# A nanobody against an SRPBCC domain-containing protein

Target, from Auriculariales: MSHVFTVQAKATIAAPAADVWPALLDFKTYSEWNPFVRSFIVTDASGGELEPGTLPSAGQKIVMRTNMPPTLTGPGSREVRCDITHFDHDAYRACWANNEFPSWFLRTERWSVLTQEELEDGTKQTVYETQEAFAGWGAYLVKWFVGTKVQQGFTAMANALKDRVEARPPVPAS

Starting nanobody, numbered sequentially: QVQLQESGGGLVQAGGSLRLSCAASGSDFRAFYMGWYRQAPGKQREFVAISVLGITDYAGSVKGRFTISRDNAKNTVYLQMNSLEPEDTAVYYCNVWVPPYNYWGQGTQVTVSA

This is the structural model for those sequences.
């Protein structure tokens, strides 16, 4: 399906990807640092709770709450339910889709990826990239009414992830 | 914020009719999308009907039997359900989208006995 528009954000984080990925997956702490996604709950395909420590995987579902505009207060004014379509813990890539509406009206697909880079001095850094593609006739309504607010949210989360990870002491090399 | 209150559910025999209502309350708002979804025991929530900008659409399983309508002056959406079948038994949820917010009601039980 051709998309109407995309929203994307990135941040360069002074840490290896192996340090960034666990912070991104530490969903229980999102309310402490994430001004955009205030809570993020992964469930099985039937909406049931997963056992603690279960890693996200394709076929599972997400219930998240977000703030628009982003802010560190409150539980999130907007609930979003998504289906996980891809979650690769070795490649640091994840994708989920909002299928709550008939697809001719609105379907969104968000993916996030970490790409590790090695600098000339041998230190490692990670580029966090996230984007959401908006498809369907209702995507024009989203773009027109709320496109800037969606961009603000993605940017705020990317910057907050960077700040969260860079504030932590480096994990000792094994 | 927007609060949704469904009503009109209940027990009905197969072949019967019910009319669901969903009143939206809150500050002045304009809903772009009003719809109905349902969730049967052991199943995922599924789309039933929508009304958006004068356009209506229905799930194939209810087309011809169910009719969505709305009264924008009352911020109310209706679902007229005719020729009900036992397979229509579910909790019916009202859904309102006011970009960027997607609101859901608490649900109303519809039970269709054979």
């Amino acid at each position: 399906m051709s998309h109407v528009f995309t929203v994307q954000a990135k941040a360069t984080i002074a840490a290896p990807a192996a340090d960034v990925w666990p912070a991104l997956l530490d969903f229980k702490t999102y309310s402490e640092w994430n001004p955009f996604v205030r809570s993020f709950i992964v469930t099985d395909a039937s909406g049931g709770e997963l056992e603690p420590g279960t890693l996200p995987s394709a076929g599972q579902k997400i219930v998240m709450r977000t703030n628009m505009p982003p802010t560190l207060t409150g539980p999130g004014s907007r609930e979003v339910r998504c289906d996980i379509t891809h979650f690769d813990h070795d490649a640091y890539r994840a994708c989920w889709a909002n299928n709550e509406f008939p697809s001719w009206f609105l379907r969104t697909e968000r993916w996030s990826v970490l790409t590790q880079e090695e600098l000339e001095d041998g230190t490692k850094q990670t580029v966090y990239e996230t984007q959401e593609a908006f498809a369907g006739w209702g995507a024009y309504l989203v773009k027109w009414f709320v496109g800037t607010k969606v961009q603000q949210g993605f940017t705020a989360m990317a910057n907050a992830l960077k700040d969260r990870v860079e504030a932590r002491p480096p994990v000792p090399a094994s | 914020q927007v609060q949704l209150q469904e009503s009109g559910g209940g027990l009905v025999q197969a072949g019967g009719s019910l009319r669901l209502s969903c009143a939206a309350s809150g500050s002045d708002f304009r809903a772009f999308y009003m719809g109905w979804y349902r969730q049967a025991p052991g199943k995922q929530r599924e789309f039933v009907a929508i009304s958006v900008l004068g356009i209506t659409d229905y799930a194939g399983s209810v087309k011809g039997r169910f009719t969505i309508s709305r009264d924008n002056a009352k911020n109310t959406v209706y679902l007229q359900m005719n020729s009900l079948e036992p397979e229509d038994t579910a909790v019916y949820y009202c859904n309102v989208w006011v970009p960027p917010y997607n609101y859901w009601g608490q649900g109303t039980q519809v039970t269709v006995s054979a």

All structures and outcomes here come from computer prediction, not from experiment.

## The three CDR loops

Q: Does p.Arg30Ser + p.Pro100Ile leave predicted binding better or worse than in the starting design, our first reference?

A: Better, and both substitutions are kept. CDR1 position 30 has no lasting target contact either way. In CDR3, Ile100 retains proline's contacts with target Met68, Arg78 and Val146 and adds Val142, while binder Pro99 gains target Leu141. Extra hydrophobic packing may explain the gain, though neither substitution is tested alone.

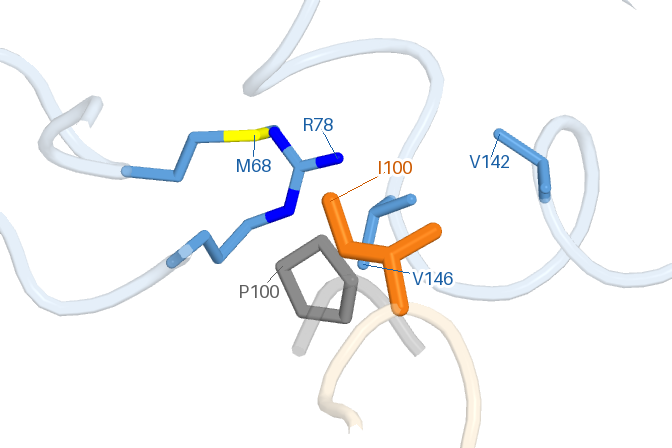
Position 100 in p.Pro100Ile, old side chain gray and new orange, with target Met68, Arg78, Val142 and Val146 in blue. Dashes in these pictures mark polar contacts in a single prediction; the text follows the consensus of the predictions, so the two can differ.

Q: Is the predicted interaction reinforced by p.Tyr33Arg + p.Ile55Phe?

A: No, it is likely badly undermined, with no reliable pose. In the reference, CDR1 Tyr33 rests on target Phe101 and Phe105, and CDR2 Ile55 on target Trp104. A charge may suit that nonpolar patch poorly.

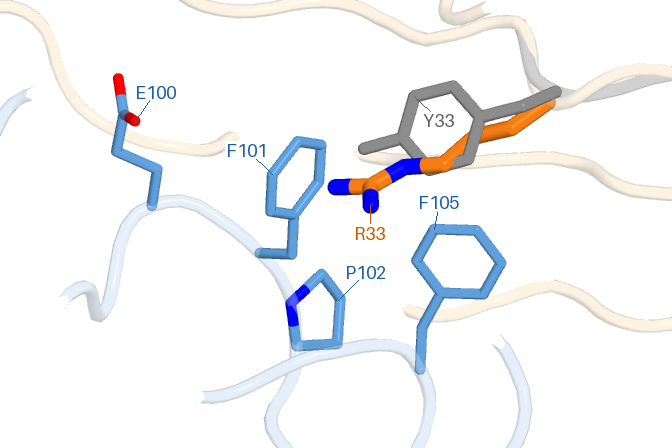
The p.Tyr33Arg side chain, overlaid on the reference pose, near target Phe101, Pro102 and Phe105.

Q: Would p.Trp97Arg + p.Tyr101Pro make the binder better?

A: Probably not; it looks far worse, and its placement is uncertain. CDR3 Trp97 had bridged target Phe101, Phe105, Leu141 and Val142, while Tyr101 lay against target Ser77 and Arg78. Arginine plausibly cannot replace that broad ring, and proline may distort the loop.

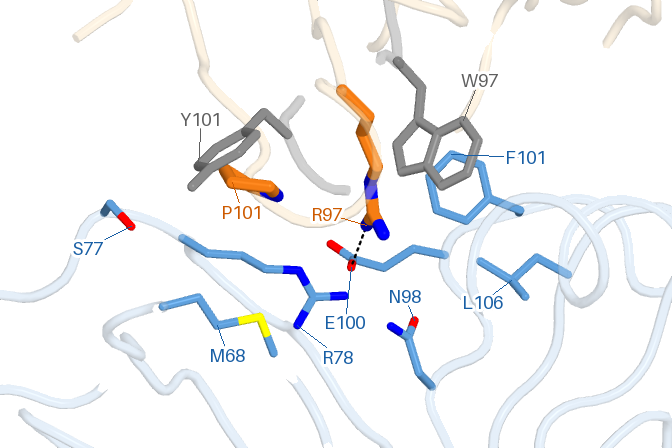
The p.Trp97Arg + p.Tyr101Pro sites with target Ser77, Arg78, Phe101 and Leu106.

Q: True or false: relative to the reference, p.Phe29Trp is predicted to favor binding.

A: False; binding looks essentially unaffected, so the reference stands. Neither ring at this CDR1 position steadily touches the target.

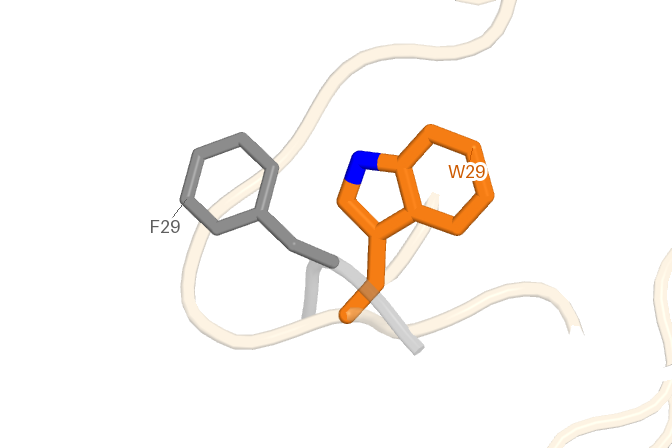
The p.Phe29Trp site, old binder overlaid on the new pose, with no target residue close enough to draw.

Q: How does p.Tyr33Lys + p.Val52Thr alter the modelled interaction?

A: It is greatly diminished, and no dependable pose emerges. Binder position 33 again brings a charge toward the target's phenylalanines. CDR2 Val52, which had nestled against target Trp104, Phe105 and Trp137, acquires a hydroxyl. Either polar group could be costly among aromatic rings.

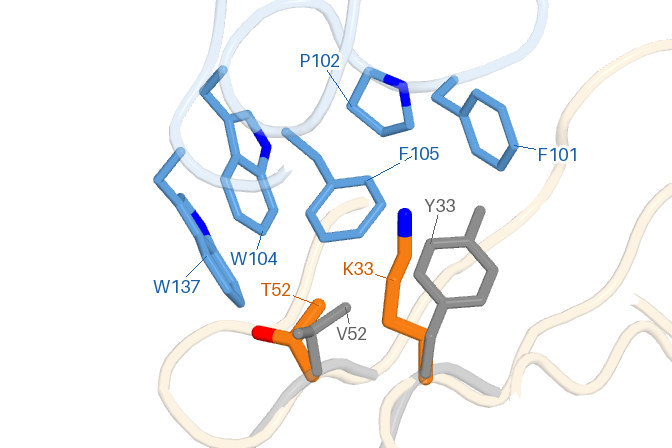
The p.Tyr33Lys + p.Val52Thr sites, overlaid on the reference pose, with target Phe101, Trp104, Phe105 and Trp137.

Q: Is predicted binding better or worse with p.Pro99Ser + p.Ile100Leu?

A: Far worse, without a trustworthy pose. CDR3 Pro99 had covered target Leu141 and Phe145, and Ile100 the nearby valines. Serine offers less nonpolar surface and rigidity, while leucine branches differently; either might unsettle the loop.

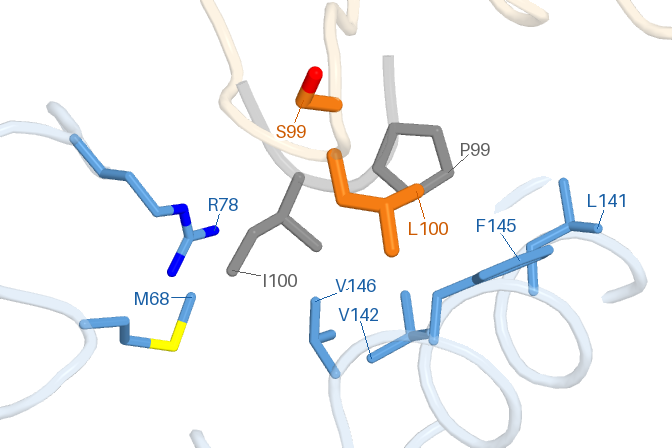
The p.Pro99Ser + p.Ile100Leu sites with target Leu141, Val142, Phe145 and Val146.

Q: Is the interaction likely to be reinforced by p.Gly54Arg + p.Tyr101Gly?

A: Yes, likely reinforced, and this candidate becomes the reference. CDR2 position 54 makes no persistent contact before or after. Binder Gly101 only grazes target Arg78, where tyrosine had packed, and binder Ile100 stops packing against target Met68 and Arg78. These losses do not explain the gain, but suggest that this edge is dispensable.

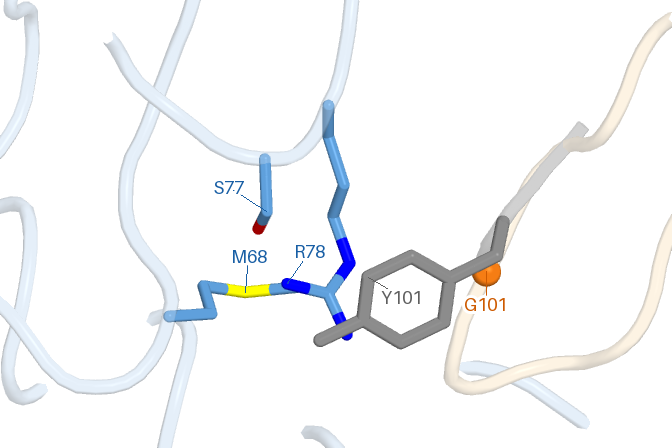
The p.Tyr101Gly site with target Met68, Ser77 and Arg78.

## Around target Phe105

Q: Would p.Tyr33Asn + p.Ile50Pro improve the binder?

A: Probably not; it looks much worse, with no convincing pose. Asparagine puts a polar amide where binder Tyr33 met target Phe101 and Phe105. CDR2 Ile50 had leaned on target Pro102, and proline there could disrupt the binder's strand.

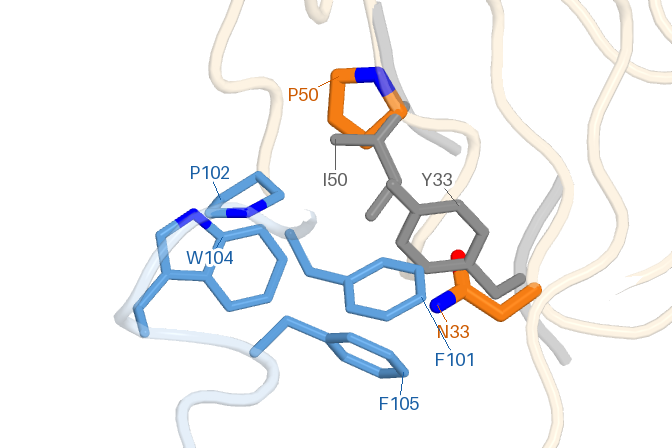
The p.Tyr33Asn + p.Ile50Pro sites, overlaid on the reference pose, with target Phe101, Pro102 and Phe105.

Q: True or false: p.Val52Trp + p.Trp97Glu would favor binding in the model.

A: False; it would strongly disfavor predicted binding, leaving the pose unresolved. Tryptophan may crowd binder Val52's place beside target Phe105 and Trp137. Glutamate introduces a charge where binder Trp97 touched target Phe101, Phe105, Leu106, Leu141 and Val142.

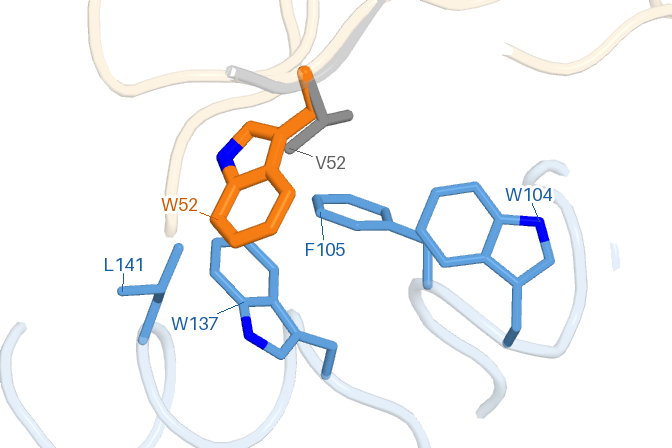
The p.Val52Trp side chain, overlaid on the reference pose, with target Trp104, Phe105, Trp137 and Leu141.

Q: State how p.Tyr33Ala alters the predicted interaction.

A: It is enhanced, and alanine is carried forward. Binder Ala33 gives up target Phe101 but keeps Phe105, which binder Ile50 now reaches too. A small nonpolar group may let the surfaces settle closer. The earlier arginine, lysine and asparagine were larger and polar, though each came with a second substitution.

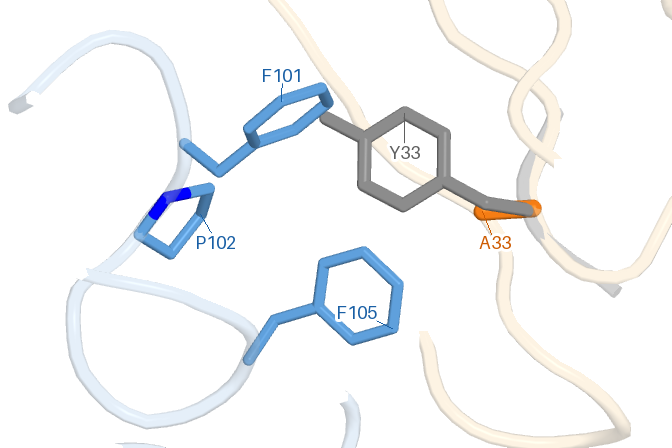
The p.Tyr33Ala site with target Phe101, Pro102 and Phe105.

## CDR2 beside target Trp104, and the flanks of CDR3

Q: Does p.Ile55Asn + p.Asp57Gly leave predicted binding better or worse?

A: Worse. CDR2 Asn55 still lies against target Trp104, but Gly57 loses aspartate's hydrogen bond and most of its contact with that ring. Binder Ile50 gains contact with the same tryptophan, apparently without compensating.

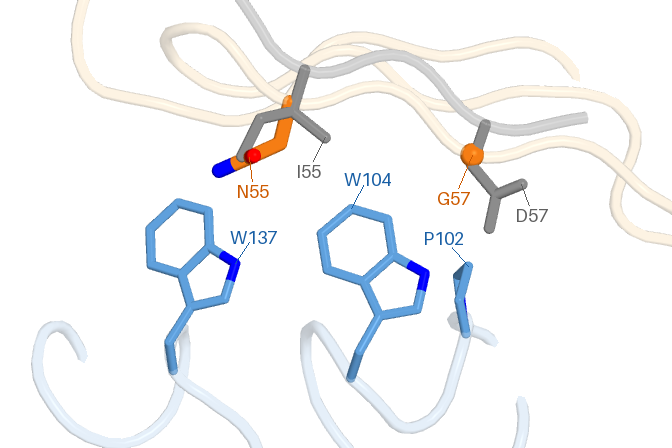
The p.Ile55Asn + p.Asp57Gly sites with target Pro102, Trp104 and Trp137.

Q: Is the interaction likely to be strengthened by p.Val98Ile?

A: No, likely left as is, and valine stays. Although it sits between two CDR3 contact residues, position 98 does not consistently reach the target with either side chain.

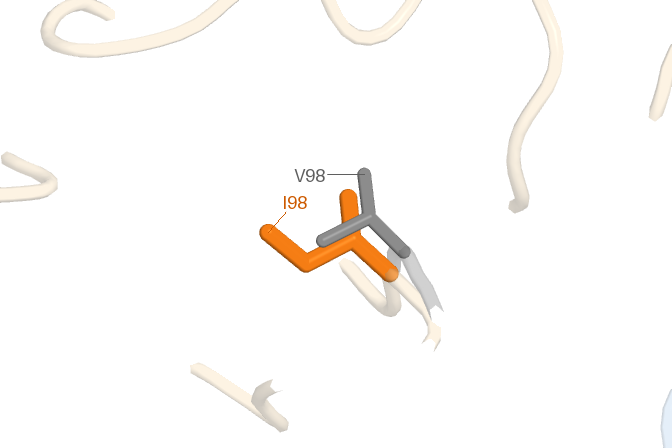
The p.Val98Ile site, with no target residue within drawing range.

Q: Would p.Thr56Ile make the binder better?

A: Probably not; it looks unchanged and is not kept. Neither residue at this CDR2 position holds a target contact, so the added hydrophobic surface presumably goes unused.

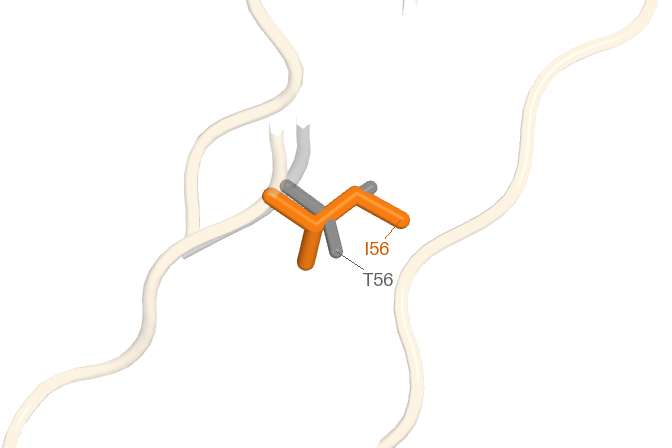
The p.Thr56Ile site, with no target residue near enough to show.

Q: True or false: p.Asn102Ala is expected to favor binding.

A: False; it is expected to disfavor binding. CDR3 Asn102 brushes target Glu79, Glu100 and Phe101, and alanine loses only the glancing contact with Glu100. So small a change does not readily explain the drop.

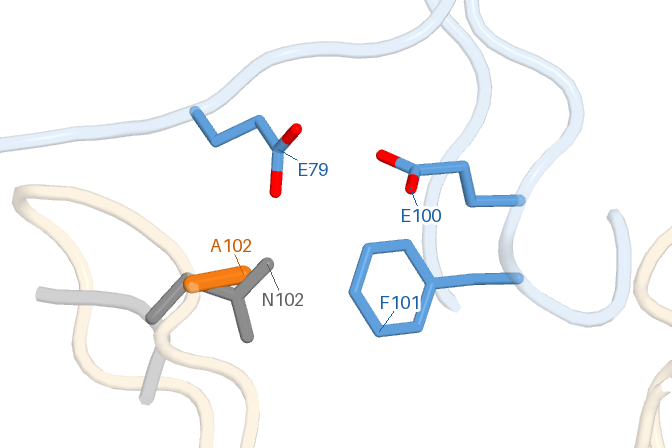
The p.Asn102Ala site with target Glu79, Glu100 and Phe101.

Q: How does p.Ile55Phe + p.Asp57Gly alter the computed interaction?

A: It is diminished, so the reference is unchanged. Binder Phe55 and Ile50 both touch target Trp104, but Gly57 again forfeits the hydrogen bond. That shared loss is the likeliest cause in both Gly57 candidates. Phe55 permits a pose here, which casts suspicion on Arg33 in their earlier pairing.

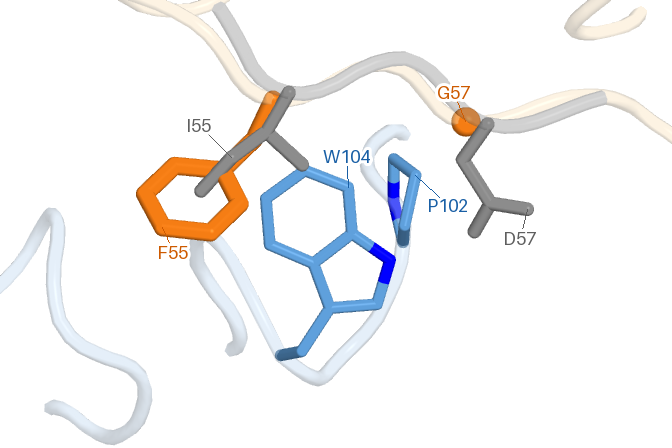
The p.Ile55Phe + p.Asp57Gly sites with target Pro102 and Trp104.

## What this target wants

The best design carries p.Arg30Ser + p.Tyr33Ala + p.Gly54Arg + p.Pro100Ile + p.Tyr101Gly. Its predicted binding is far better than the starting design's, with moderate confidence in the modelled interface.

Final sequence: QVQLQESGGGLVQAGGSLRLSCAASGSDFSAFAMGWYRQAPGKQREFVAISVLRITDYAGSVKGRFTISRDNAKNTVYLQMNSLEPEDTAVYYCNVWVPIGNYWGQGTQVTVSA

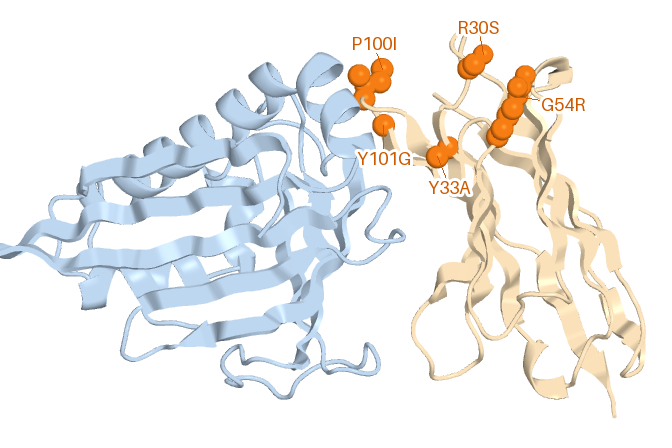
The final complex, target pale blue and binder pale orange, with substituted side chains as orange spheres.

The predictions favor nonpolar coverage of the target's Phe101–Leu106 loop and Trp137–Val146 helix. On the binder, that means a broad aromatic Trp97, a small Ala33, aliphatic Ile50, Val52 and Ile55, and Pro99 and Ile100 against the helix. They also favor keeping Asp57, which hydrogen-bonds to target Trp104, and Asn102.

The binder's framework contributes in the model, though no candidate varies it: Tyr37 hydrogen-bonds to the backbone of target Glu100, Arg45 forms salt bridges with target Glu79 and Glu100, and Phe47 rests on target Pro102.

The predictions argue against charged or amide groups at binder position 33, charge at 97, proline at 50, polarity or bulk at 52, serine at 99 and glycine at 57, although all these warnings rest on paired substitutions. Added hydrophobic bulk at binder positions 29, 56 and 98 brings no predicted benefit.